Client: The residue that stands out at this site is the target's very first one, a methionine beside the short helix that opens the chain. The target is a DUF4262 domain-containing protein from Actinoplanes, and the binder is a minibinder of 76 residues. These are the two chains.
Target sequence: MDLDEFFEEQSRLIGRYGWTVVHVEPTEDDPPGAVPFGYTVGLTEMGLAEVAIAGVPLDVTGSLLNEMAGRIAWDGVRLEHGQRVTGLVSDHDLLVVAGDPTDEIFPGSAMYRYGEDRVRLCQLVWPDPSGRFPWQDGYAVAQWPQPSIGVAAVRAGRRCAAFRGFPRGRSARGAGG
Starting design: MERSVIEFDDWEEILEYLLALGFRRARESQVIFVDDDGVVYRMRVRILSDDSVEVRFIYEKGDFKEERIQELRIKR

Here is the predicted structure of the unmutated complex.
């Protein structure tokens, strides 16, 4: 596969369903603290934020992102910062954090396709078994910590902030294909 | 196993290529993409030298597995 084949296959899925899912998984050669994450690509084309999940096994991540993206793209659901999402996980609600990408959670394929200025991000944050979230005292870290993106509310009135982990190039945000 | 070489003018172009494949930077990590036929596209980057990286593509469906390698390197 080359870049064109990868891009075209993503384009086909976005055209057919409204989105596709990309996963980034650390290997044994990554620095300590790297966590797996996944994100949608395609919701930006509809003027909507992409959805991300981090610190969760990839099969679970994929299932949750596909379900949430379907609610957004097909059923008209919209996510807002601080919202609780019900019915994705049997025992707990997930929490929506709207904000900027970080080095730990970076939607590279979406930013390449649409440009960083168009890409907004919402993270679905998973609670621990006791219902605590990562910023709460006593949060129980599972197999991986759960990093979060930057909080958009602190940056109200600004559009797209800095693009993190970007190449030093001026045109790193290609229009795609 | 197929192996090919792609040459670029500078490191920034290599990073743009990797970004488009979904890598957040030139690190030894995996990017995974699953299509609607159940084909798993697994991509892994490895740094070879100051001016080259390797991307390994692994295509999986059921018991089938195929690999292909691209070396991305800077022109001299």
């Amino acid at each position: 596969m080359d870049l064109d084949e990868f891009f075209e296959e993503q384009s086909r899925l976005i055209g057919r369903y409204g989105w596709t899912v990309v996963h980034v998984e650390p290997t044994e050669d990554d620095p300590p603290g790297a966590v797996p994450f996944g994100y949608t690509v395609g919701l930006t084309e509809m003027g909507l934020a992409e959805v991300a999940i981090a610190g969760v096994p990839l099969d679970v991540t994929g299932s949750l992102l596909n379900e949430m993206a379907g609610r957004i793209a097909w059923d008209g659901v919209r996510l807002e910062h601080g919202q609780r999402v019900t019915g994705l996980v049997s025992d707990h609600d997930l929490l929506v954090v709207a904000g900027d990408p970080t080095d730990e959670i970076f939607p590279g394929s979406a930013m390449y396709r649409y440009g960083e200025d168009r890409v907004r991000l919402c993270q679905l944050v998973w609670p621990d078994p006791s219902g605590r979230f990562p910023w709460q005292d006593g949060y129980a870290v599972a197999q991986w910590p759960q990093p979060s993106i930057g909080v958009a509310a602190v940056r109200a009135g600004r559009r797209c902030a800095a693009f993190r982990g970007f190449p030093r190039g001026r045109s790193a945000r290609g229009a795609g294909g | 196993m197929e192996r090919s070489v792609i040459e670029f003018d500078d490191w920034e172009e290599i990073l743009e290529y990797l970004l488009a494949l979904g890598f957040r930077r030139a690190r030894e990590s995996q990017v995974i993409f699953v299509d609607d036929d159940g084909v798993v596209y697994r991509m892994r980057v490895r740094i070879l030298s100051d001016d080259s990286v390797e991307v390994r593509f692994i295509y999986e469906k059921g018991d089938f597995k195929e690999e292909r390698i691209q070396e991305l390197r800077i022109k001299r």

Consultant: That methionine, M1, lies against the binder's Y41, F57 and Y59 in the starting model. Nearby, the target offers a greasy patch around L3 and F6, an exposed strand from T20 to P26, and acidic loops holding D29, D30, D103 and E104. All of this is computed, not measured: the structures are models, and each mutation's effect is inferred from how favorably a structure predictor rates the interface.

Client: Take L15E/Q30E first, on helix 1 and strand 2 of the binder. Which better describes this variant: a stronger binder than the starting design, or a weaker one?

Consultant: Neither; it is predicted to bind about equally, so the starting design stays the current lead. Q30 pairs with the target's E25 through its backbone and also through a side-chain H-bond. E30 keeps only the backbone pairing, probably because two acids repel. L15 has no lasting contact, and E15 merely grazes the target's F166. The contacts don't show what offsets the lost H-bond.

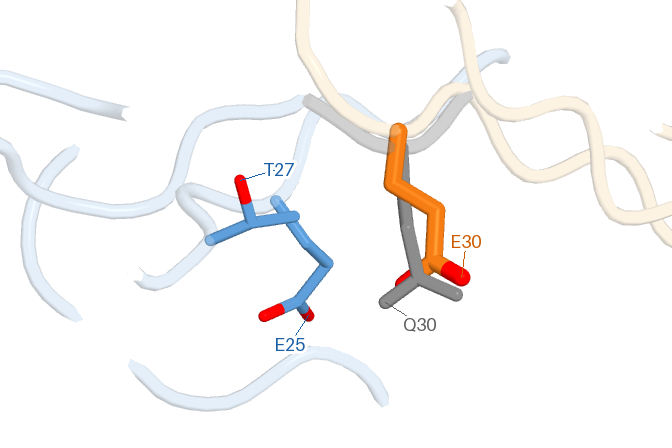
Close-up of Q30E, with the old side chain gray, the new one orange and the target's E25 and T27 blue. Each close-up shows one of several predicted models, with close polar atoms joined by dashes; the text counts only contacts that most of the models share.

Client: Next is E12Q/S29R, again helix 1 and strand 2. Should this variant be considered a downgrade from the current lead?

Consultant: No, an upgrade by prediction, and both mutations carry forward. S29 only brushes the target's E25, T27 and D30, whereas R29 lies against V24, perhaps simply because it is longer. Position 12 has no lasting contact before or after. The pose also shifts, and the binder's R24 gains a salt bridge with the target's D103. The two mutations come together, so neither can claim the credit.

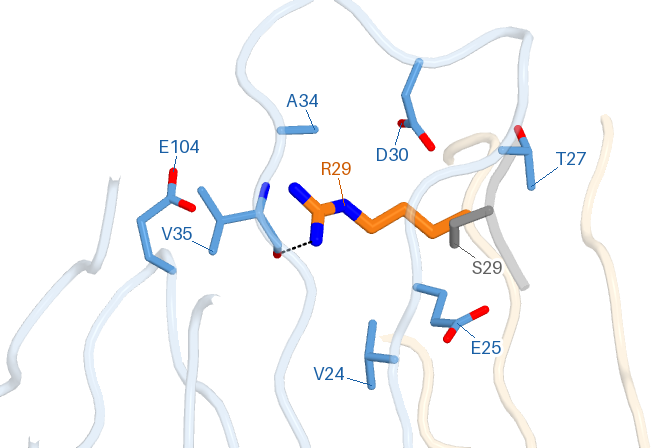
Close-up of S29R beside the target's V24, E25, T27, D30 and E104.

Client: What about V31S/F33M, both on strand 2? Is this variant a weaker or stronger partner for the target?

Consultant: Weaker, it appears from the model, so the current lead stands. M33 covers the same target residues as F33, namely F6, E9, Q10 and L13. S31 still lightly meets V22, H23 and V24, as V31 does. One possible reason is that a polar serine suits those valines less well. Elsewhere, A20 loses L3, and the binder's E28 loses its backbone H-bond to T27.

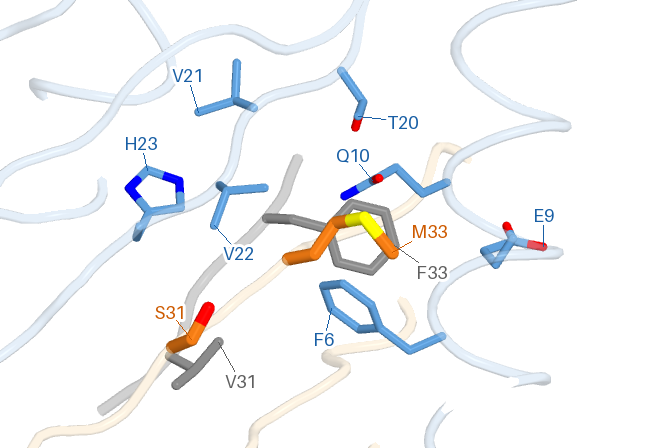
Close-up of F33M and V31S facing the target's F6, Q10, V22 and H23.

Client: Now F33Q/V34I, also on strand 2. Does it weaken the interaction between binder and target?

Consultant: No, the predicted interaction tightens, and both mutations join the lead. Q33 gives up F33's contacts with E9 and L13 but stays against F6 and gains an H-bond to Q10. The likely reason is that a glutamine side chain can serve a polar neighbor while still covering a greasy one. I34 keeps a light touch on L13 and adds one on L58. The pair isn't separated, so the share of each is unknown.

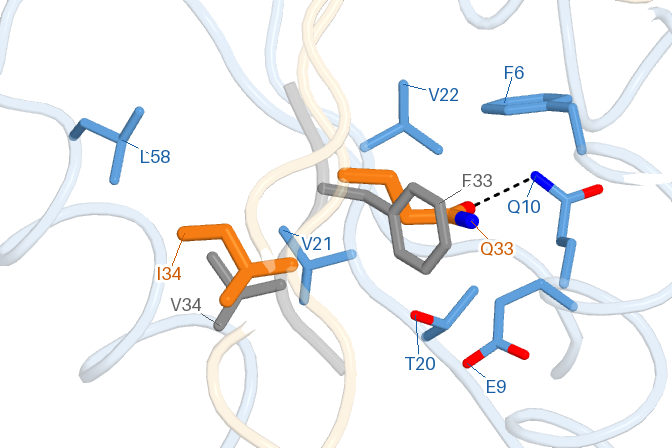
Close-up of F33Q and V34I near the target's F6, Q10 and L58.

Client: Y17E/R25N changes helix 1 and the loop after it. Should this variant bind the target worse than the current lead?

Consultant: Yes, it is predicted to be worse, and the lead is unchanged. In the lead, Y17 rests on the target's L3 and its side chain H-bonds to the L3 backbone; E17 only grazes L3. R25 has a salt bridge with D103, which N25 loses, as expected of a side chain without charge. The binder's M43 also leaves M1. Either mutation could be responsible.

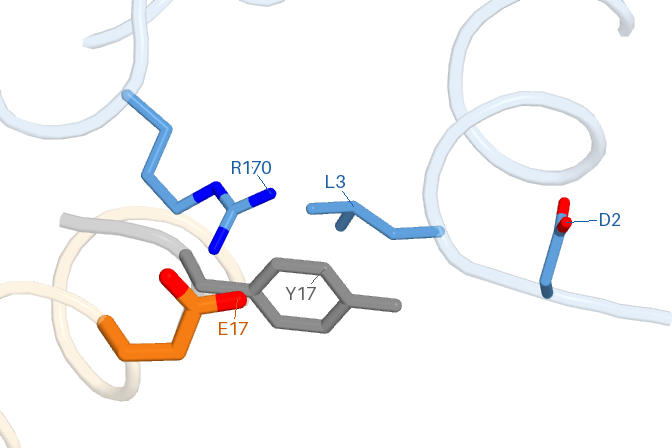
Close-up of Y17E beside the target's D2 and L3.

Client: Q12E/R29S puts the starting residues back at both positions, while Q33 and I34 stay. What happens to binding?

Consultant: Binding probably deteriorates, and by a large margin, so Q12 and R29 remain. R29 lies along V24 and P26 of the target. S29 only skims V24, E25, T27 and D30, probably because it is too short to cover them. Position 12 again has no lasting contact. L19 and L21 on helix 1 also lose G108 and F6. This reversal supports the earlier pair, though not one member over the other.

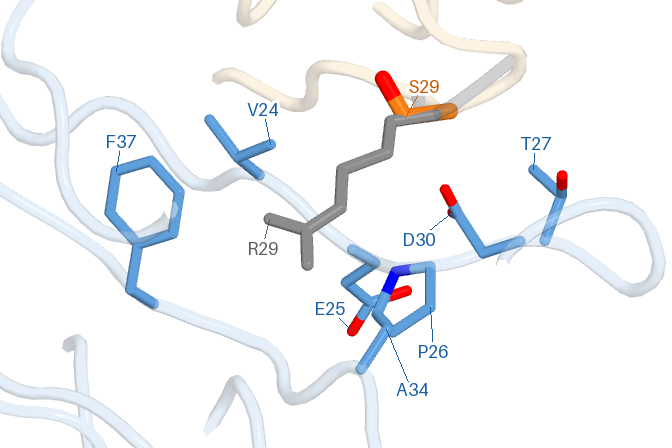
Close-up of R29S with the target's V24, P26 and D30.

Client: E16D/R29P pairs helix 1 with strand 2. Is it a stronger binder than the current lead, or a weaker one?

Consultant: A weaker one, by a large predicted margin; the lead stays. P29 still touches V24 and reaches D30, but it leaves P26. A plausible reason is that proline, which lacks a backbone N-H, fits poorly in a strand. E16 skims the target's Y112 and D16 reaches nothing, a small change by comparison. M43 also loses M1.

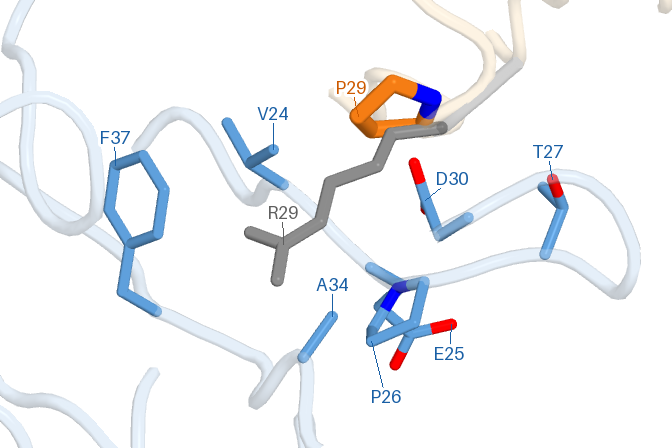
Close-up of R29P near the target's V24, P26 and D30.

Client: L15V/E16K keeps to helix 1. Is this variant a downgrade?

Consultant: Yes, a predicted downgrade, so neither mutation is kept. The contacts don't explain it well. Neither L15 nor V15 has a lasting contact, and K16 skims Y112 just as E16 does. The pose shifts and M43 drops away from M1, but nothing ties that to either mutation.

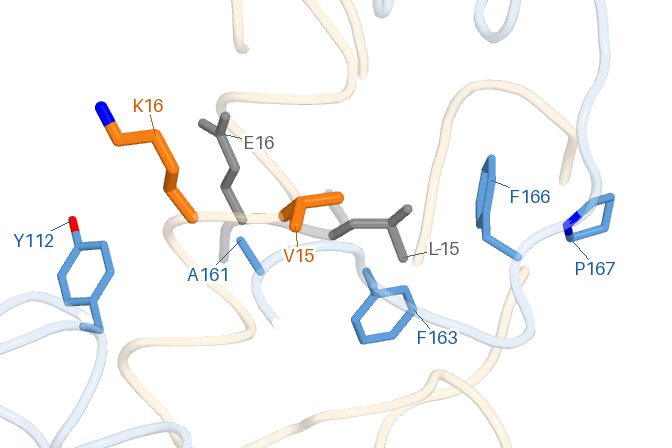
Close-up of E16K and L15V near the target's Y112 and F166.

Client: A20G/F57W changes helix 1 and strand 4. Is the variant a weaker or stronger partner?

Consultant: Stronger, it appears from the prediction, and both mutations enter the lead. F57 sits on the target's M1 and D2. W57 keeps both, adds F6, and its side chain H-bonds to the M1 backbone, probably because tryptophan is larger and has a polar group that phenylalanine lacks. A20 rests on L3 and Y112, while G20 touches them only lightly. Q33 gains an H-bond to T20. W57 shows the clearer gain in contacts, but the two mutations aren't tested apart.

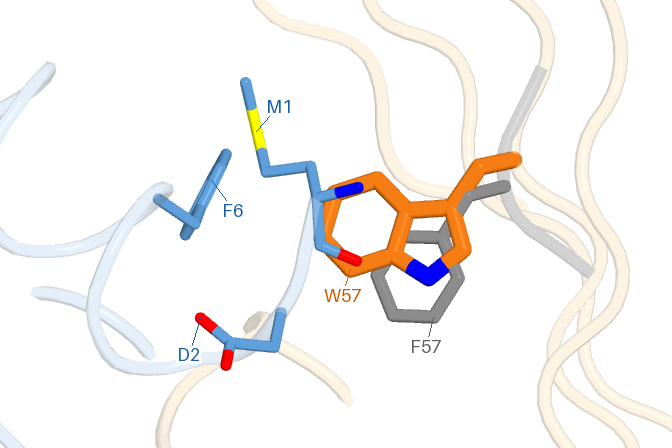
Close-up of F57W with the target's M1, D2 and F6.

Client: Y17F/V31Q returns to helix 1 and strand 2. Does it weaken the interaction?

Consultant: Yes, it is predicted to weaken it, and the lead holds. F17 has no hydroxyl, which would explain losing the H-bond to the L3 backbone, and it loses its packing on L3 too. Q31 settles against V22, and Q33 gains contacts with F6 and Q10. Against that, L19 loses G108 and Y112, and L21 loses F6. The two mutations can't be judged separately.

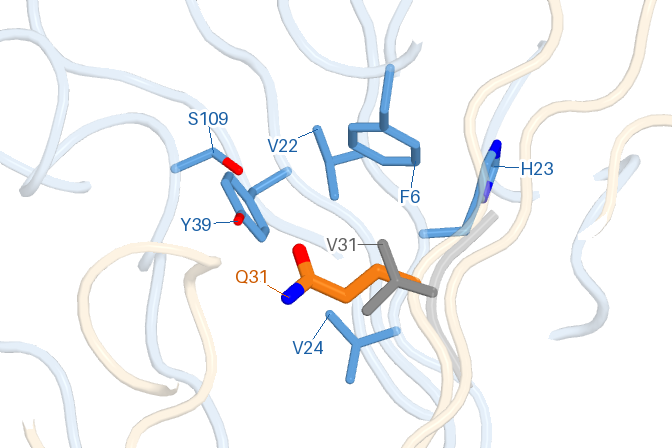
Close-up of V31Q beside the target's V22, H23 and V24.

Client: R29M/I32Y is all on strand 2. Should it bind worse than the current lead?

Consultant: Yes, much worse by prediction. In the current lead, R29 forms salt bridges with the target's D30 and E104. M29 lies on V24 instead, and having no charge it can't replace them. Y32 keeps I32's backbone pairing with H23 and its contacts with E25 and L58, and adds packing on H23. So the visible loss is at position 29, although I32Y isn't cleared.

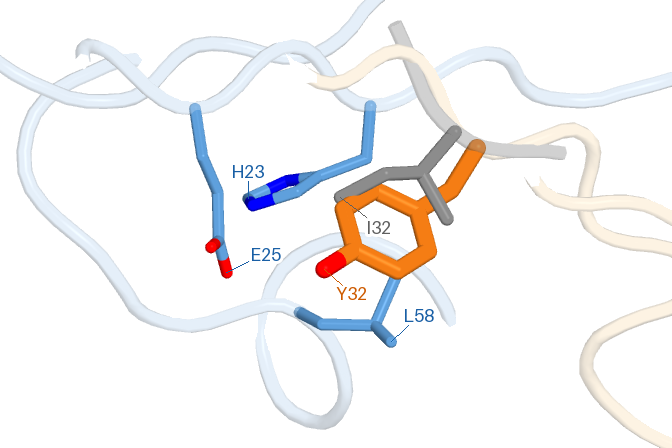
Close-up of I32Y with the target's H23, E25 and L58.

Client: What happens to binding when the binder carries G20S/R29I?

Consultant: Binding probably deteriorates, again by a large margin, and the lead is kept. I29 covers V24 but loses the salt bridges to D30 and E104, as a neutral side chain must. S20 makes firmer contact with Y112 than G20 does. Even so, the pose shifts, Y17 loses its H-bond to L3, and L19 loses G108 and Y112.

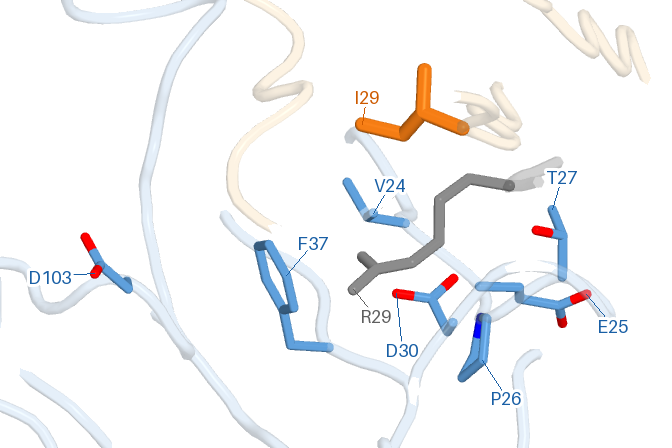
Close-up of R29I near the target's V24, D30 and D103.

Client: Q33K/R44G changes strands 2 and 3. A stronger binder or a weaker one?

Consultant: A weaker one, with a large predicted drop, so Q33 and R44 stay. K33 loses F6 and the H-bonds to Q10 and T20, and only grazes V21. R44 packs against the target's T27 and forms a salt bridge with the target's E28; G44, with no side chain, can do neither. Both sites lose contacts, so the damage can't be divided between them.

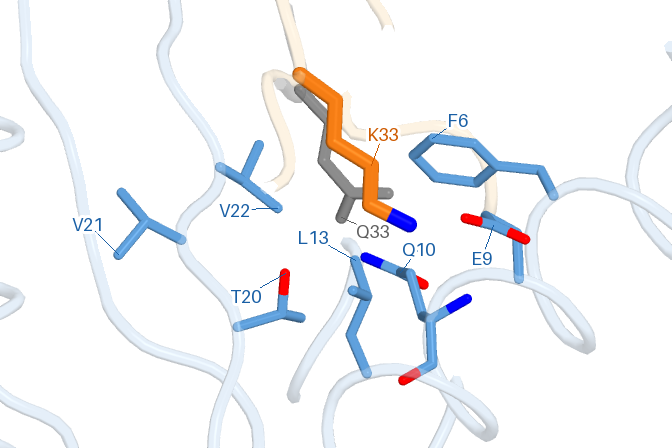
Close-up of Q33K facing the target's F6, Q10, T20 and V21.

Client: Should the G22Y/R29G variant, on the loop after helix 1 and on strand 2, be considered a downgrade?

Consultant: Yes, a large one by prediction. G29 has no side chain to reach E104 and merely skims E25, T27 and D30. G22 lies lightly against Y39, G108 and S109, contacts that Y22 loses. The pose shifts, and Y17 loses its H-bond to L3. The lead is unchanged.

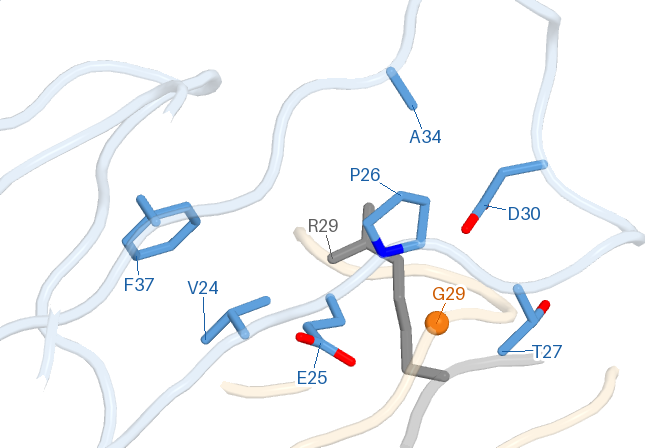
Close-up of R29G beside the target's V24, T27 and D30.

Client: E16Y/E28L changes helix 1 and a loop. Weaker or stronger?

Consultant: Apparently neither; the model puts it level with the lead, which stays as it is. L28 keeps the backbone H-bond to T27, which is reasonable since that bond doesn't use the side chain. It also stays against D29 and adds D30. Y16 gains packing on Y112. Meanwhile R25 loses D103 while R27 gains E104, so contacts are exchanged more than added.

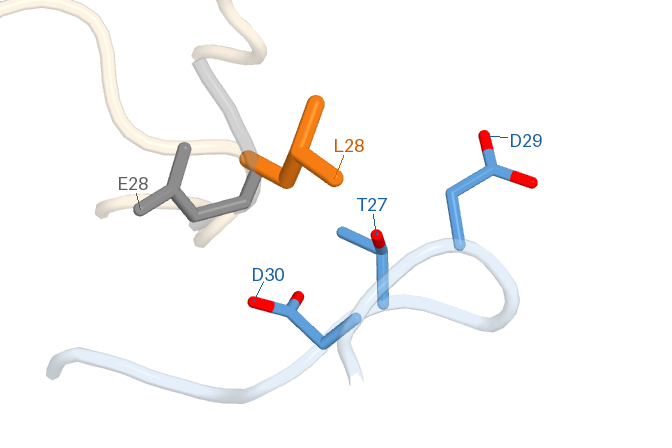
Close-up of E28L with the target's T27, D29 and D30.

Client: E28N/R29N changes two neighbors. Does it weaken the interaction?

Consultant: Yes, it is predicted to weaken it greatly, and neither mutation is kept. N28 retains the backbone H-bond to T27 but loses D29. N29 skims several residues from V24 to D30 without a salt bridge, as expected without a charge. R24 also loses its salt bridge with D103.

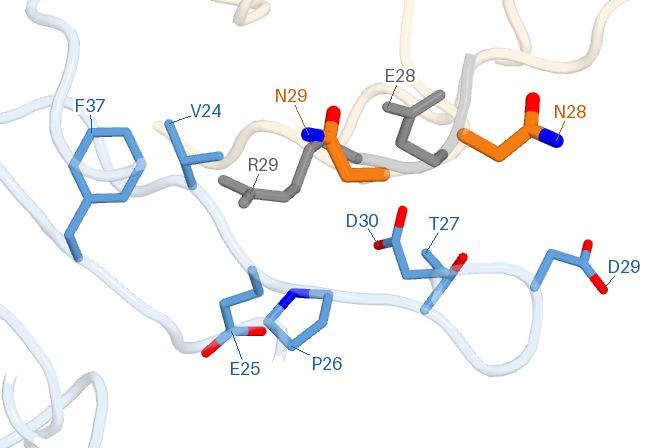
Close-up of R29N and E28N along the target's V24, T27, D29 and D30.

Client: And R44H/R68M, on strands 3 and 5: should it bind worse than the current lead?

Consultant: Yes, far worse by prediction. H44 only grazes T27 and loses the salt bridge with the target's E28, perhaps because histidine is shorter and mostly uncharged at neutral pH. M68 packs against M1 more firmly than R68 does. Y17 loses its H-bond to L3, and R29 loses E104.

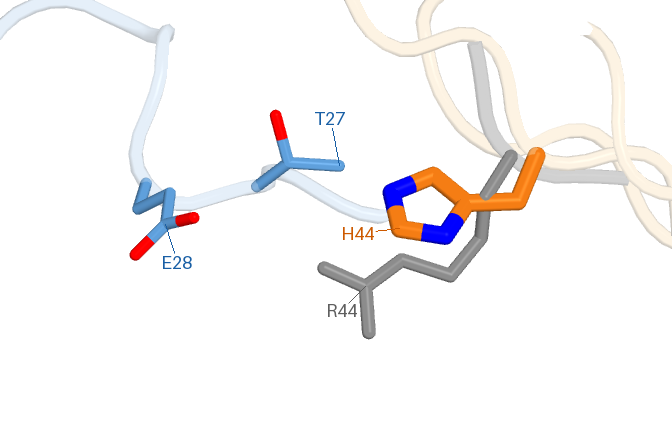
Close-up of R44H beside the target's T27 and E28.

Client: Which design is best overall, then?

Consultant: The lead formed by A20G/F57W. It carries E12Q, A20G, S29R, F33Q, V34I and F57W, and is predicted to bind far better than the starting design.
Final design: MERSVIEFDDWQEILEYLLGLGFRRARERQVIQIDDDGVVYRMRVRILSDDSVEVRWIYEKGDFKEERIQELRIKR

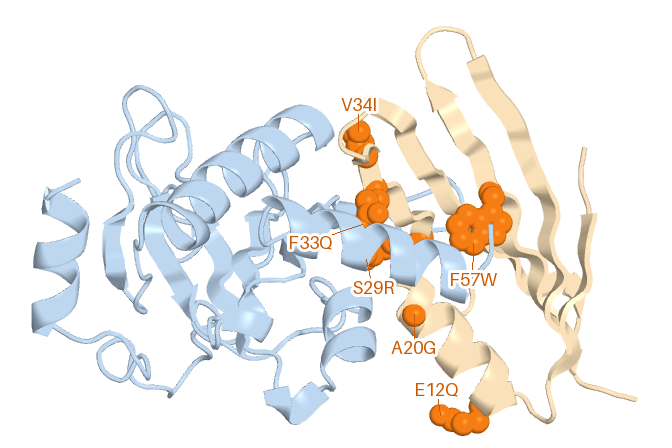
The whole final complex, with the target pale blue, the binder pale orange and the side chains that differ from the start shown as orange spheres.

Client: What does this target want from a binder?

Consultant: The predictions favor arginine at position 29, long enough to lie along V24 and charged to meet D30 and E104. Serine, proline, methionine, isoleucine, glycine and asparagine all do far worse there, though always alongside a second mutation. They also favor arginine at 44, facing the target's E28; glycine and histidine both fail, again in pairs. R24 and R25 suit the acidic D103, though only R25 is mutated here.

On the greasy side, tyrosine looks best at 17, where both glutamate and phenylalanine lose the H-bond to L3. Position 57 seems to want a large aromatic with a polar group, to cover M1, D2 and F6. Position 33 wants a side chain that is both polar and able to cover F6: glutamine comes with a gain, methionine and lysine with losses. Valine at 31 looks safer than serine or glutamine.

What to avoid is trading the arginines that face acids for neutral or short side chains, or putting an acid opposite E25. Positions 12, 15 and 16 make little contact, so their effects remain unclear. Whether any of these designs really binds is still unknown.